The surface this nanobody covers combines a helical stretch near the target's N terminus with the edge of a neighbouring β-sheet. The target is a fluoroacetyl-CoA-specific thioesterase-like domain-containing protein from a Chloroflexota bacterium, possibly a single domain of it.

Target sequence: MIGLMEITSHRSVERLLPEGHTTVGYEVHVRHLAPTAPGATIEVTTRLTEVKGNKLYFDVECREGDKLLGSGIHKRAIVPADF

Starting nanobody: DVQLVESGGGLVNPGGSLRLSCAASGRTSVRLMEGWFRQAPGKEREFVVAISLFGKTFDAVSLEGRFTISRDNAKNTVYLQINSLRPEDTAVYYCASSNTIVVRLGRIGVRIDYWGQGTLVTVSS

Predicted structure:
């Protein structure tokens, strides 16, 4: 669950960045609220809440339909892609 | 809450140009994506163009590059430049803003958090 949230946050923002830039995750605070069944359809939602310089702050959640499976915050930093 | 107010719509001749504005107000501090949609009479609302917080632009391929988005951060205003206007461009144009990305079944989508009320563009025949 946390790995999917991080990969999803990285992929979703990467497409929006200027060429030659990416993000690296540096903080994750997520609560696991319910288990995930095999084959379940999962929806991951990220919401940008704040930008401070090169740092991006997100609320994240993971759902199966109406069921909240996990939620928390995630922090990423914009860096050059060839760092 | 964010309020989005479009302006600049009106009647134009085919082949002309028009510039729409979308001023944002309210207490929101950041907007991840800002963009324009349109809805012609009897049709579904369709994507036109967007700009990310980071300056990257996205446009609908079917519109052949006639629609250009730009942003003035000092004025919290996003612009839509429409060139080579055609009768089929007649529509209500909506400004939209989003901070939210949703991924389902490996597909990445943007959820629109705020819509403007729309401004009518009419291209005479």
């Amino acid at each position: 669950m946390i790995g999917l949230m991080e990969i999803t946050s990285h992929r979703s923002v990467e497409r929006l960045l200027p060429e030659g830039h990416t993000t690296v995750g540096y903080e994750v605070h997520v609560r696991h609220l319910a288990p995930t069944a095999p084959g379940a359809t999962i929806e991951v939602t990220t919401r940008l809440t704040e930008v401070k310089g090169n740092k991006l702050y997100f609320d994240v959640e993971c759902r199966e339909g109406d069921k909240l499976l996990g939620s928390g915050i995630h922090k990423r930093a914009i860096v050059p892609a060839d760092f | 809450d964010v309020q989005l107010v479009e302006s600049g719509g009106g009647l134009v001749n085919p082949g002309g140009s028009l510039r729409l504005s979308c001023a944002a107000s309210g207490r929101t501090s950041v907007r991840l994506m800002e963009g324009w949609f349109r809805q012609a009479p009897g049709k579904e609302r369709e994507f036109v163009v967007a700009i990310s917080l980071f300056g990257k632009t996205f446009d609908a391929v079917s519109l052949e590059g006639r629609f250009t988005i730009s942003r003035d951060n000092a004025k919290n205003t996003v612009y839509l430049q429409i060139n080579s206007l055609r009768p089929e461009d007649t529509a209500v144009y909506y400004c939209a803003s989003s901070n939210t990305i949703v991924v389902r079944l490996g597909r990445i989508g943007v959820r629109i958090d705020y819509w403007g009320q729309g401004t009518l563009v009419t291209v005479s025949s």

Residues are numbered sequentially along each chain, without an antibody numbering scheme. Each step applies edits to the binder's running best and is compared with it. All structures and changes in binding are computed, and none has been checked by experiment.

## Step 1: Positions 56 and 103

K56R+V103A is predicted to be neutral, so the starting design stays. In CDR2, Arg56 keeps lysine's hydrogen bond to the backbone of target Arg15 and also rests against that residue. In CDR3, Ala103 still touches target Thr8 and pairs with target Val44, a backbone bond that needs no particular side chain.

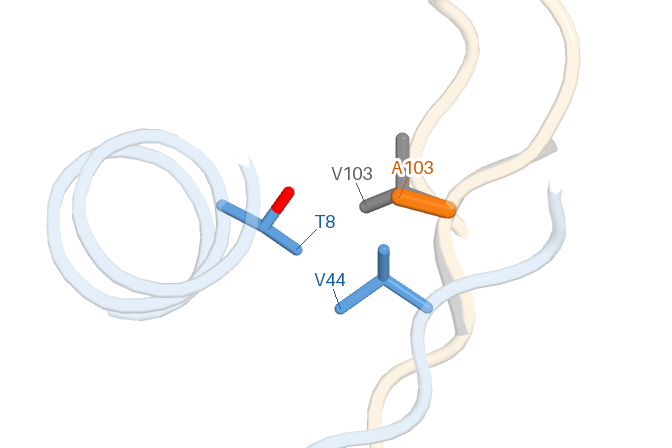
V103A beside target Thr8 and Val44, with the old side chain gray, the new one orange and target residues blue, as in every close-up. Throughout, dashed lines are the polar contacts of just the one model drawn; the text follows the consensus of the predictions, so the two can differ.

## Step 2: Positions 53, 54 and 105

With L53I+F54I+L105W, computed binding goes down. Binder Phe54 in CDR2 lies against target Leu16, Leu17, Pro18, Leu56 and Ile78, whereas Leu53 only grazes the target and Leu105 in CDR3 meets its Thr41. Isoleucine may cover that hydrophobic patch less well than a ring, but the variant cannot be placed reliably.

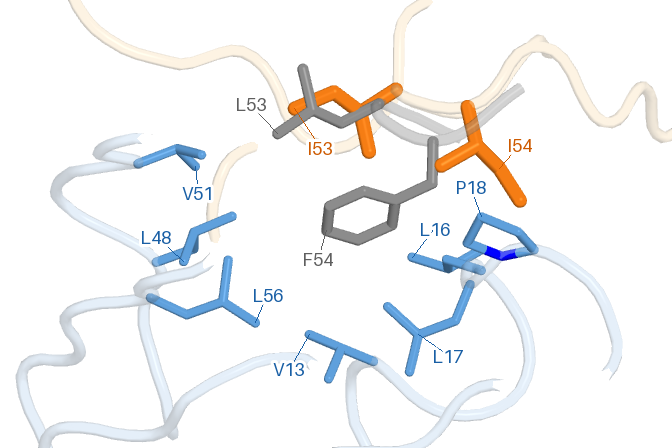
F54I and L53I, with target residues including Leu16, Leu17, Leu48 and Leu56.

## Step 3: Positions 30, 102 and 104

V30F+V102T+R104H is predicted to be deleterious. Binder Val30 in CDR1 sits against target Leu48 and Val51, where phenylalanine may be too bulky. The other edits alter CDR3 side chains that touch target Glu43, Thr45 and Thr41. The new complex is too uncertain to separate these effects.

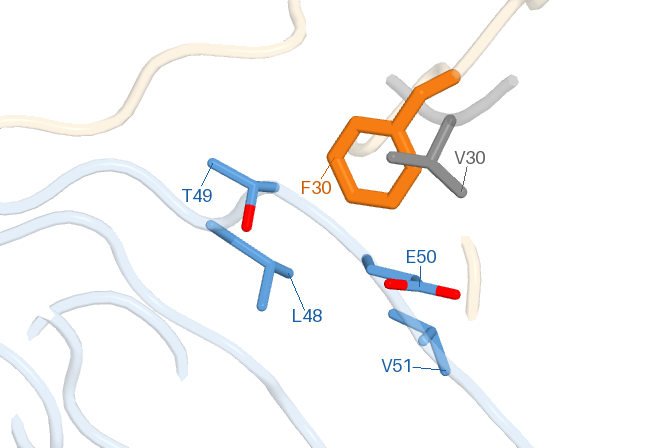
V30F beside target Leu48, Thr49, Glu50 and Val51.

## Step 4: Positions 33, 101 and 108

M33Y+I101Y+I108F is predicted to bind better and becomes the running best. Binder Tyr101 keeps isoleucine's backbone bond to target Thr46 and its contact with Ser12, while extending to Thr8 and Arg11. Binder Phe108 retains target Arg11 and trades Ser12 for Ile7 and Thr8. In CDR1, Tyr33 replaces methionine against target Leu16.

Broad rings plausibly cover the helix better, although no edit is tested alone. The gain comes despite binder Ser52 losing its hydrogen bond to the backbone of target Leu16.

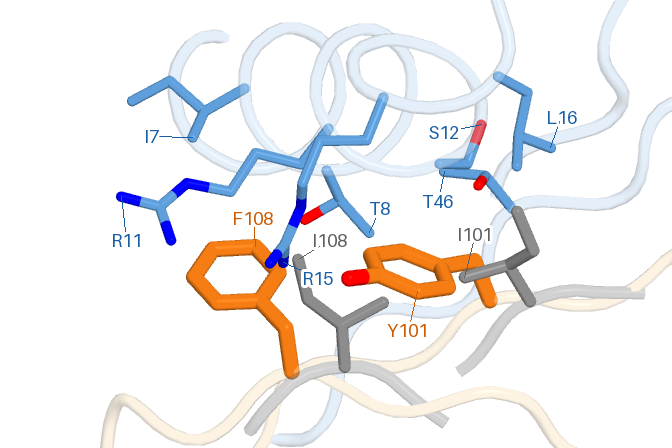
I101Y and I108F, with target residues including Ile7, Thr8, Arg11 and Ser12.

## Step 5: Positions 100 and 101

Computed binding falls sharply with T100G+Y101W, and no dependable complex emerges. Binder Thr100 only brushes target Thr45, Thr46 and Arg47, but glycine could loosen the CDR3 backbone where it pairs with the sheet. Tryptophan may also be too wide for tyrosine's place against the helix.

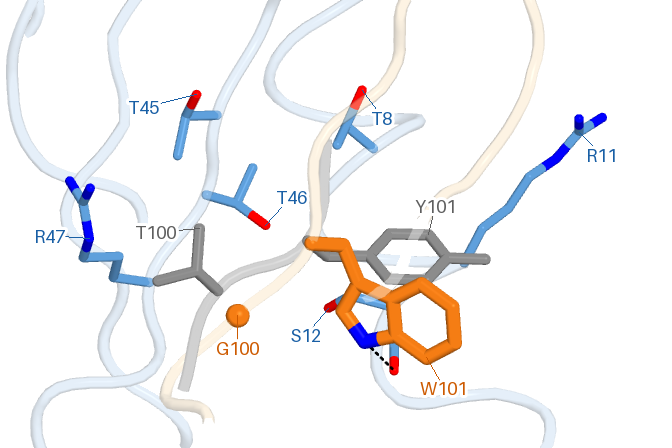
Y101W and T100G beside target Thr8, Arg11, Ser12 and Thr45 to Arg47.

## Step 6: Positions 52 and 105

The S52E+L105F variant is predicted to bind worse. Both positions keep their target partners, Leu16 and Thr41 respectively. However, binder Lys56 loses its hydrogen bond to target Arg15, and binder Phe58 leaves Leu16. A longer, charged side chain beside that leucine may disturb the rest of CDR2.

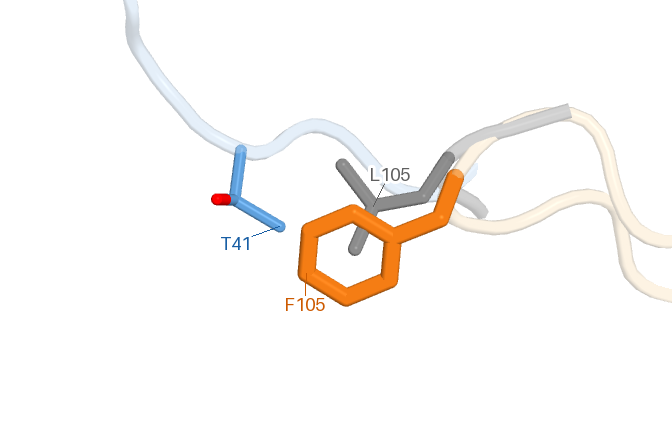
L105F beside target Thr41.

## Step 7: Positions 100 and 111

T100V+R111L is predicted to be strongly deleterious. Binder Arg111 in CDR3 forms a salt bridge with target Glu43, and leucine offers no lasting contact in its place. Binder Phe108 also leaves target Ile7. Target Arg47 gains contact with binder Val100 and a salt bridge with binder Asp113, apparently without compensating.

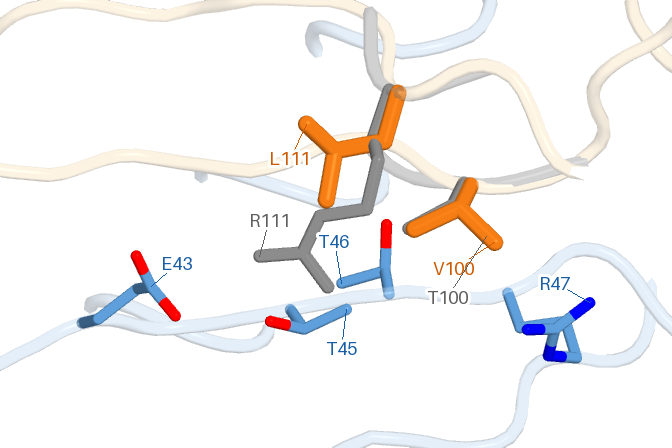
T100V and R111L beside target Glu43, Thr45, Thr46 and Arg47.

## Step 8: Positions 101 and 111

Y101E+R111S is predicted to bind far worse. Its placement is unresolved, but the edits remove both the ring lying on the target helix and the charge paired with target Glu43. Even with target Arg11 nearby, glutamate may be a poor substitute for an aromatic surface.

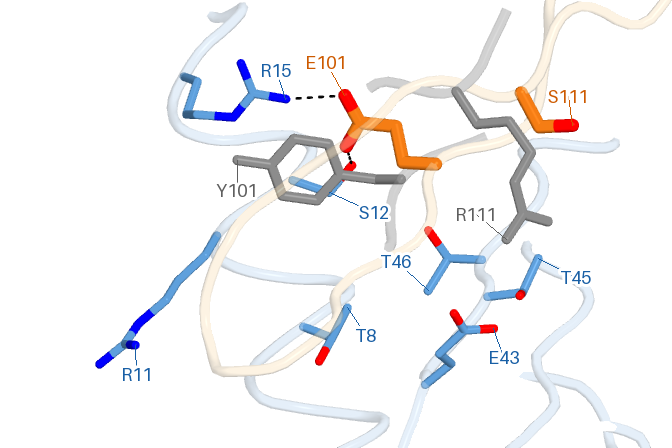
Y101E and R111S, with target residues including Arg11, Ser12 and Glu43.

## Step 9: Positions 29 and 32

With S29E+L32T, computed binding goes up, and both CDR1 edits join the running best. Binder Ser29 merely skims target Thr49, whereas Glu29 forms a salt bridge with target Arg47. Binder Thr32 keeps leucine's contact with target Leu16 and also meets Leu48. The charge pair is a plausible source of the gain, though either edit could contribute.

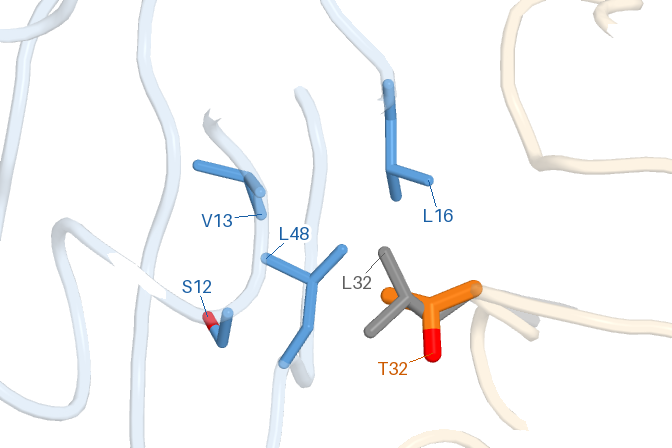
L32T beside target Ser12, Val13, Leu16 and Leu48.

## Step 10: Positions 54, 104 and 111

A large drop in computed binding follows F54N+R104G+R111L. Polar asparagine replaces the ring facing target Leu16, Leu17 and Ile78. The binder also gives up Arg104, which touches target Thr41 and Glu43, and the Arg111 salt bridge. Without a trustworthy structure, any of these losses could be responsible.

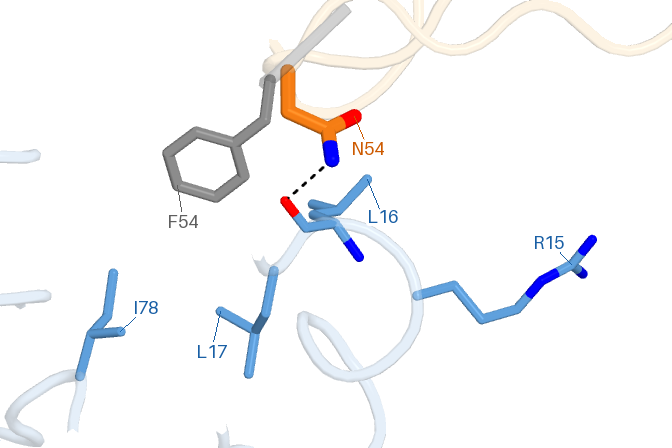
F54N beside target Arg15, Leu16, Leu17 and Ile78.

## Step 11: Positions 32 and 101

T32F+Y101W is predicted to bind much worse and has no well-defined position on the target. Phenylalanine may crowd the space that binder Thr32 occupies by target Leu16 and Leu48. Tryptophan at binder position 101 again accompanies a large loss, consistent with a size limit there.

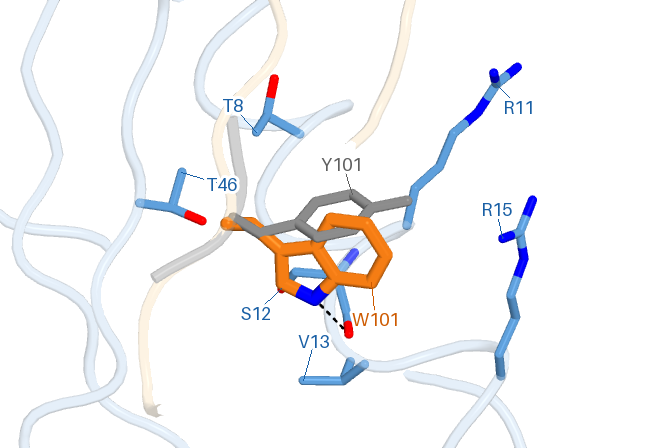
Y101W, with target residues including Thr8, Arg11, Ser12 and Thr46.

## Step 12: Positions 100, 101 and 105

For T100S+Y101E+L105V, computed binding goes down steeply, and the new contacts cannot be established. Serine trims a lightly engaged side chain, and valine shortens the one touching target Thr41. As in step 8, glutamate displaces the binder's tyrosine from the helix, making this shared edit the likeliest cause.

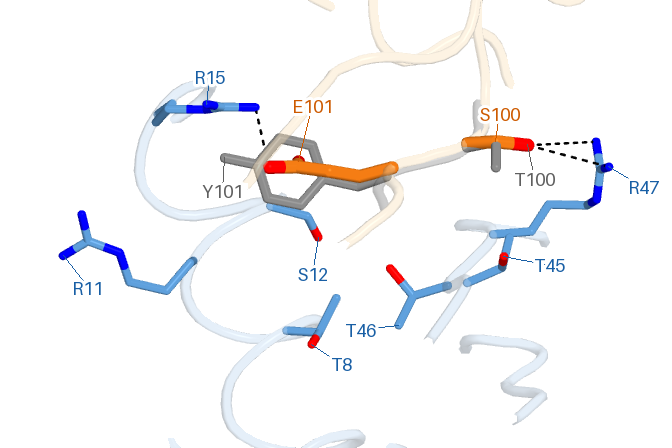
Y101E and T100S beside target Thr8, Arg11, Ser12, Arg15 and Thr45 to Arg47.

## Step 13: Positions 30 and 56

V30Y+K56Y is predicted to be highly deleterious, leaving the binding geometry in doubt. Binder Val30 fits along target Leu48 to Val51, and a ring may overfill that space, as suggested in step 3. Tyrosine also removes the lysine that hydrogen-bonds to the backbone of target Arg15.

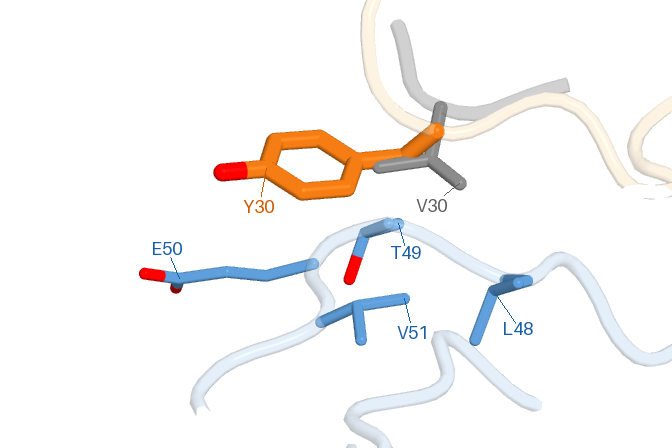
V30Y beside target Leu48, Thr49, Glu50 and Val51.

## Step 14: Positions 56 and 101

Computed binding drops markedly with K56L+Y101H. Leucine's side chain cannot donate a hydrogen bond to target Arg15, and histidine offers the helix a smaller, more polar ring than tyrosine. Both explanations are tentative because the complex is poorly defined.

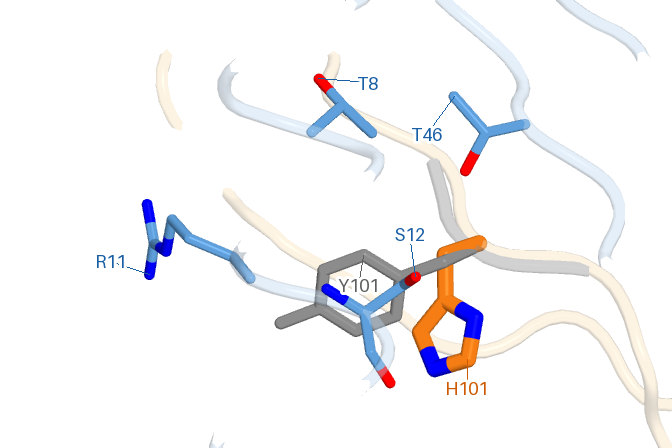
Y101H beside target Thr8, Arg11, Ser12 and Thr46.

## Step 15: Positions 53 and 103

L53V+V103A is predicted to be beneficial and is carried forward. Binder Val53, like leucine, only grazes target Leu48 and Val51. Binder Ala103 stops nestling against target Val44 but keeps the backbone bond to it and still touches Leu4 and Thr8.

Nearby, binder Phe54 regains target Leu56 and binder Phe108 reaches target Leu4, while binder Thr32 leaves Leu16. Smaller side chains may let the rings settle closer. V103A was part of a neutral pair in step 1, so any benefit from it may depend on context.

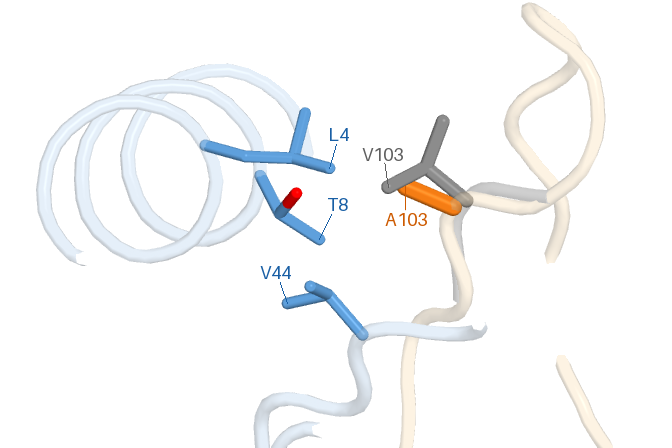
V103A beside target Leu4, Thr8 and Val44.

## Step 16: Positions 52, 58 and 108

S52P+F58V+F108N is predicted to bind far worse. Binder Pro52 stays against target Leu16, but Val58 no longer holds the contact that phenylalanine made there. Binder Asn108 only skims target Arg11, giving up Leu4, Ile7 and Thr8, and the Lys56 hydrogen bond also disappears. Removing both rings probably sacrifices too much nonpolar contact.

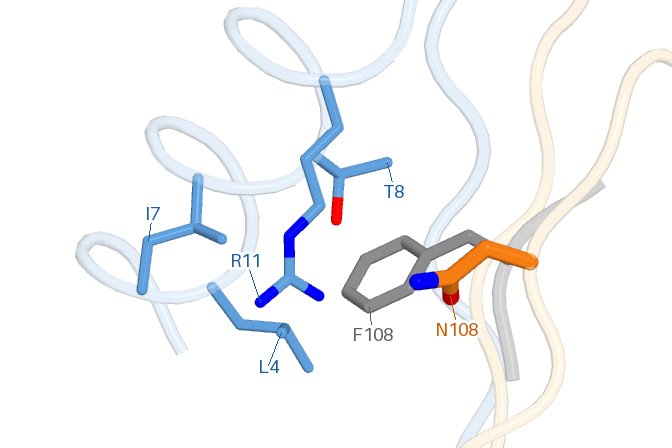
F108N beside target Leu4, Ile7, Thr8 and Arg11.

## What the target wants

The best design overall comes from step 15 and carries S29E+L32T+M33Y+L53V+I101Y+V103A+I108F. It is predicted to bind far better than the start, with a confidently modelled interface.

Final nanobody: DVQLVESGGGLVNPGGSLRLSCAASGRTEVRTYEGWFRQAPGKEREFVVAISVFGKTFDAVSLEGRFTISRDNAKNTVYLQINSLRPEDTAVYYCASSNTYVARLGRFGVRIDYWGQGTLVTVSS

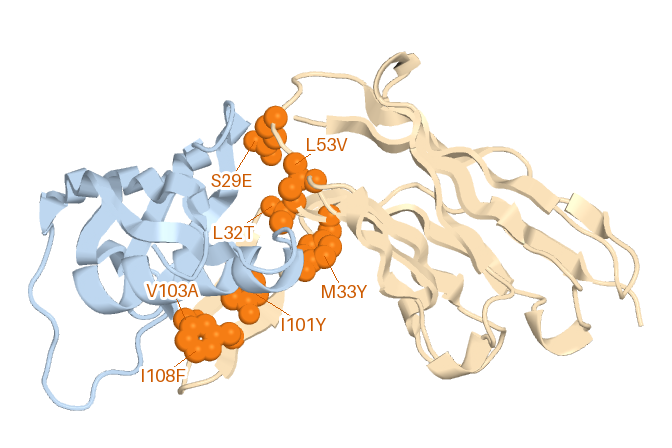
The whole final complex, with the target pale blue, the binder pale orange and side chains that differ from the start as orange spheres.

The predictions favor a CDR3 that pairs along the target's sheet, with binder Asn99, Tyr101 and Ala103 making backbone bonds to target Leu48, Thr46 and Val44. They favor aromatic cover for the helix: binder Tyr101 and Phe108 over the stretch from target Leu4 to Ser12, and binder Tyr33, Phe54 and Phe58 around target Leu16.

Charged side chains complete the modelled interface. Binder Glu29 pairs with target Arg47, binder Arg111 pairs with target Glu43, and lysine or arginine at binder position 56 bonds to the backbone of target Arg15. Compact side chains suit binder positions 30, 32, 52, 53 and 103.

Since every edit is tested in combination, the cautions remain inferences. The predictions favor avoiding rings at binder positions 30 and 32, tryptophan, histidine or glutamate at 101, loss of the phenylalanines at 54, 58 and 108, and removal of the positive charge at 56 or 111.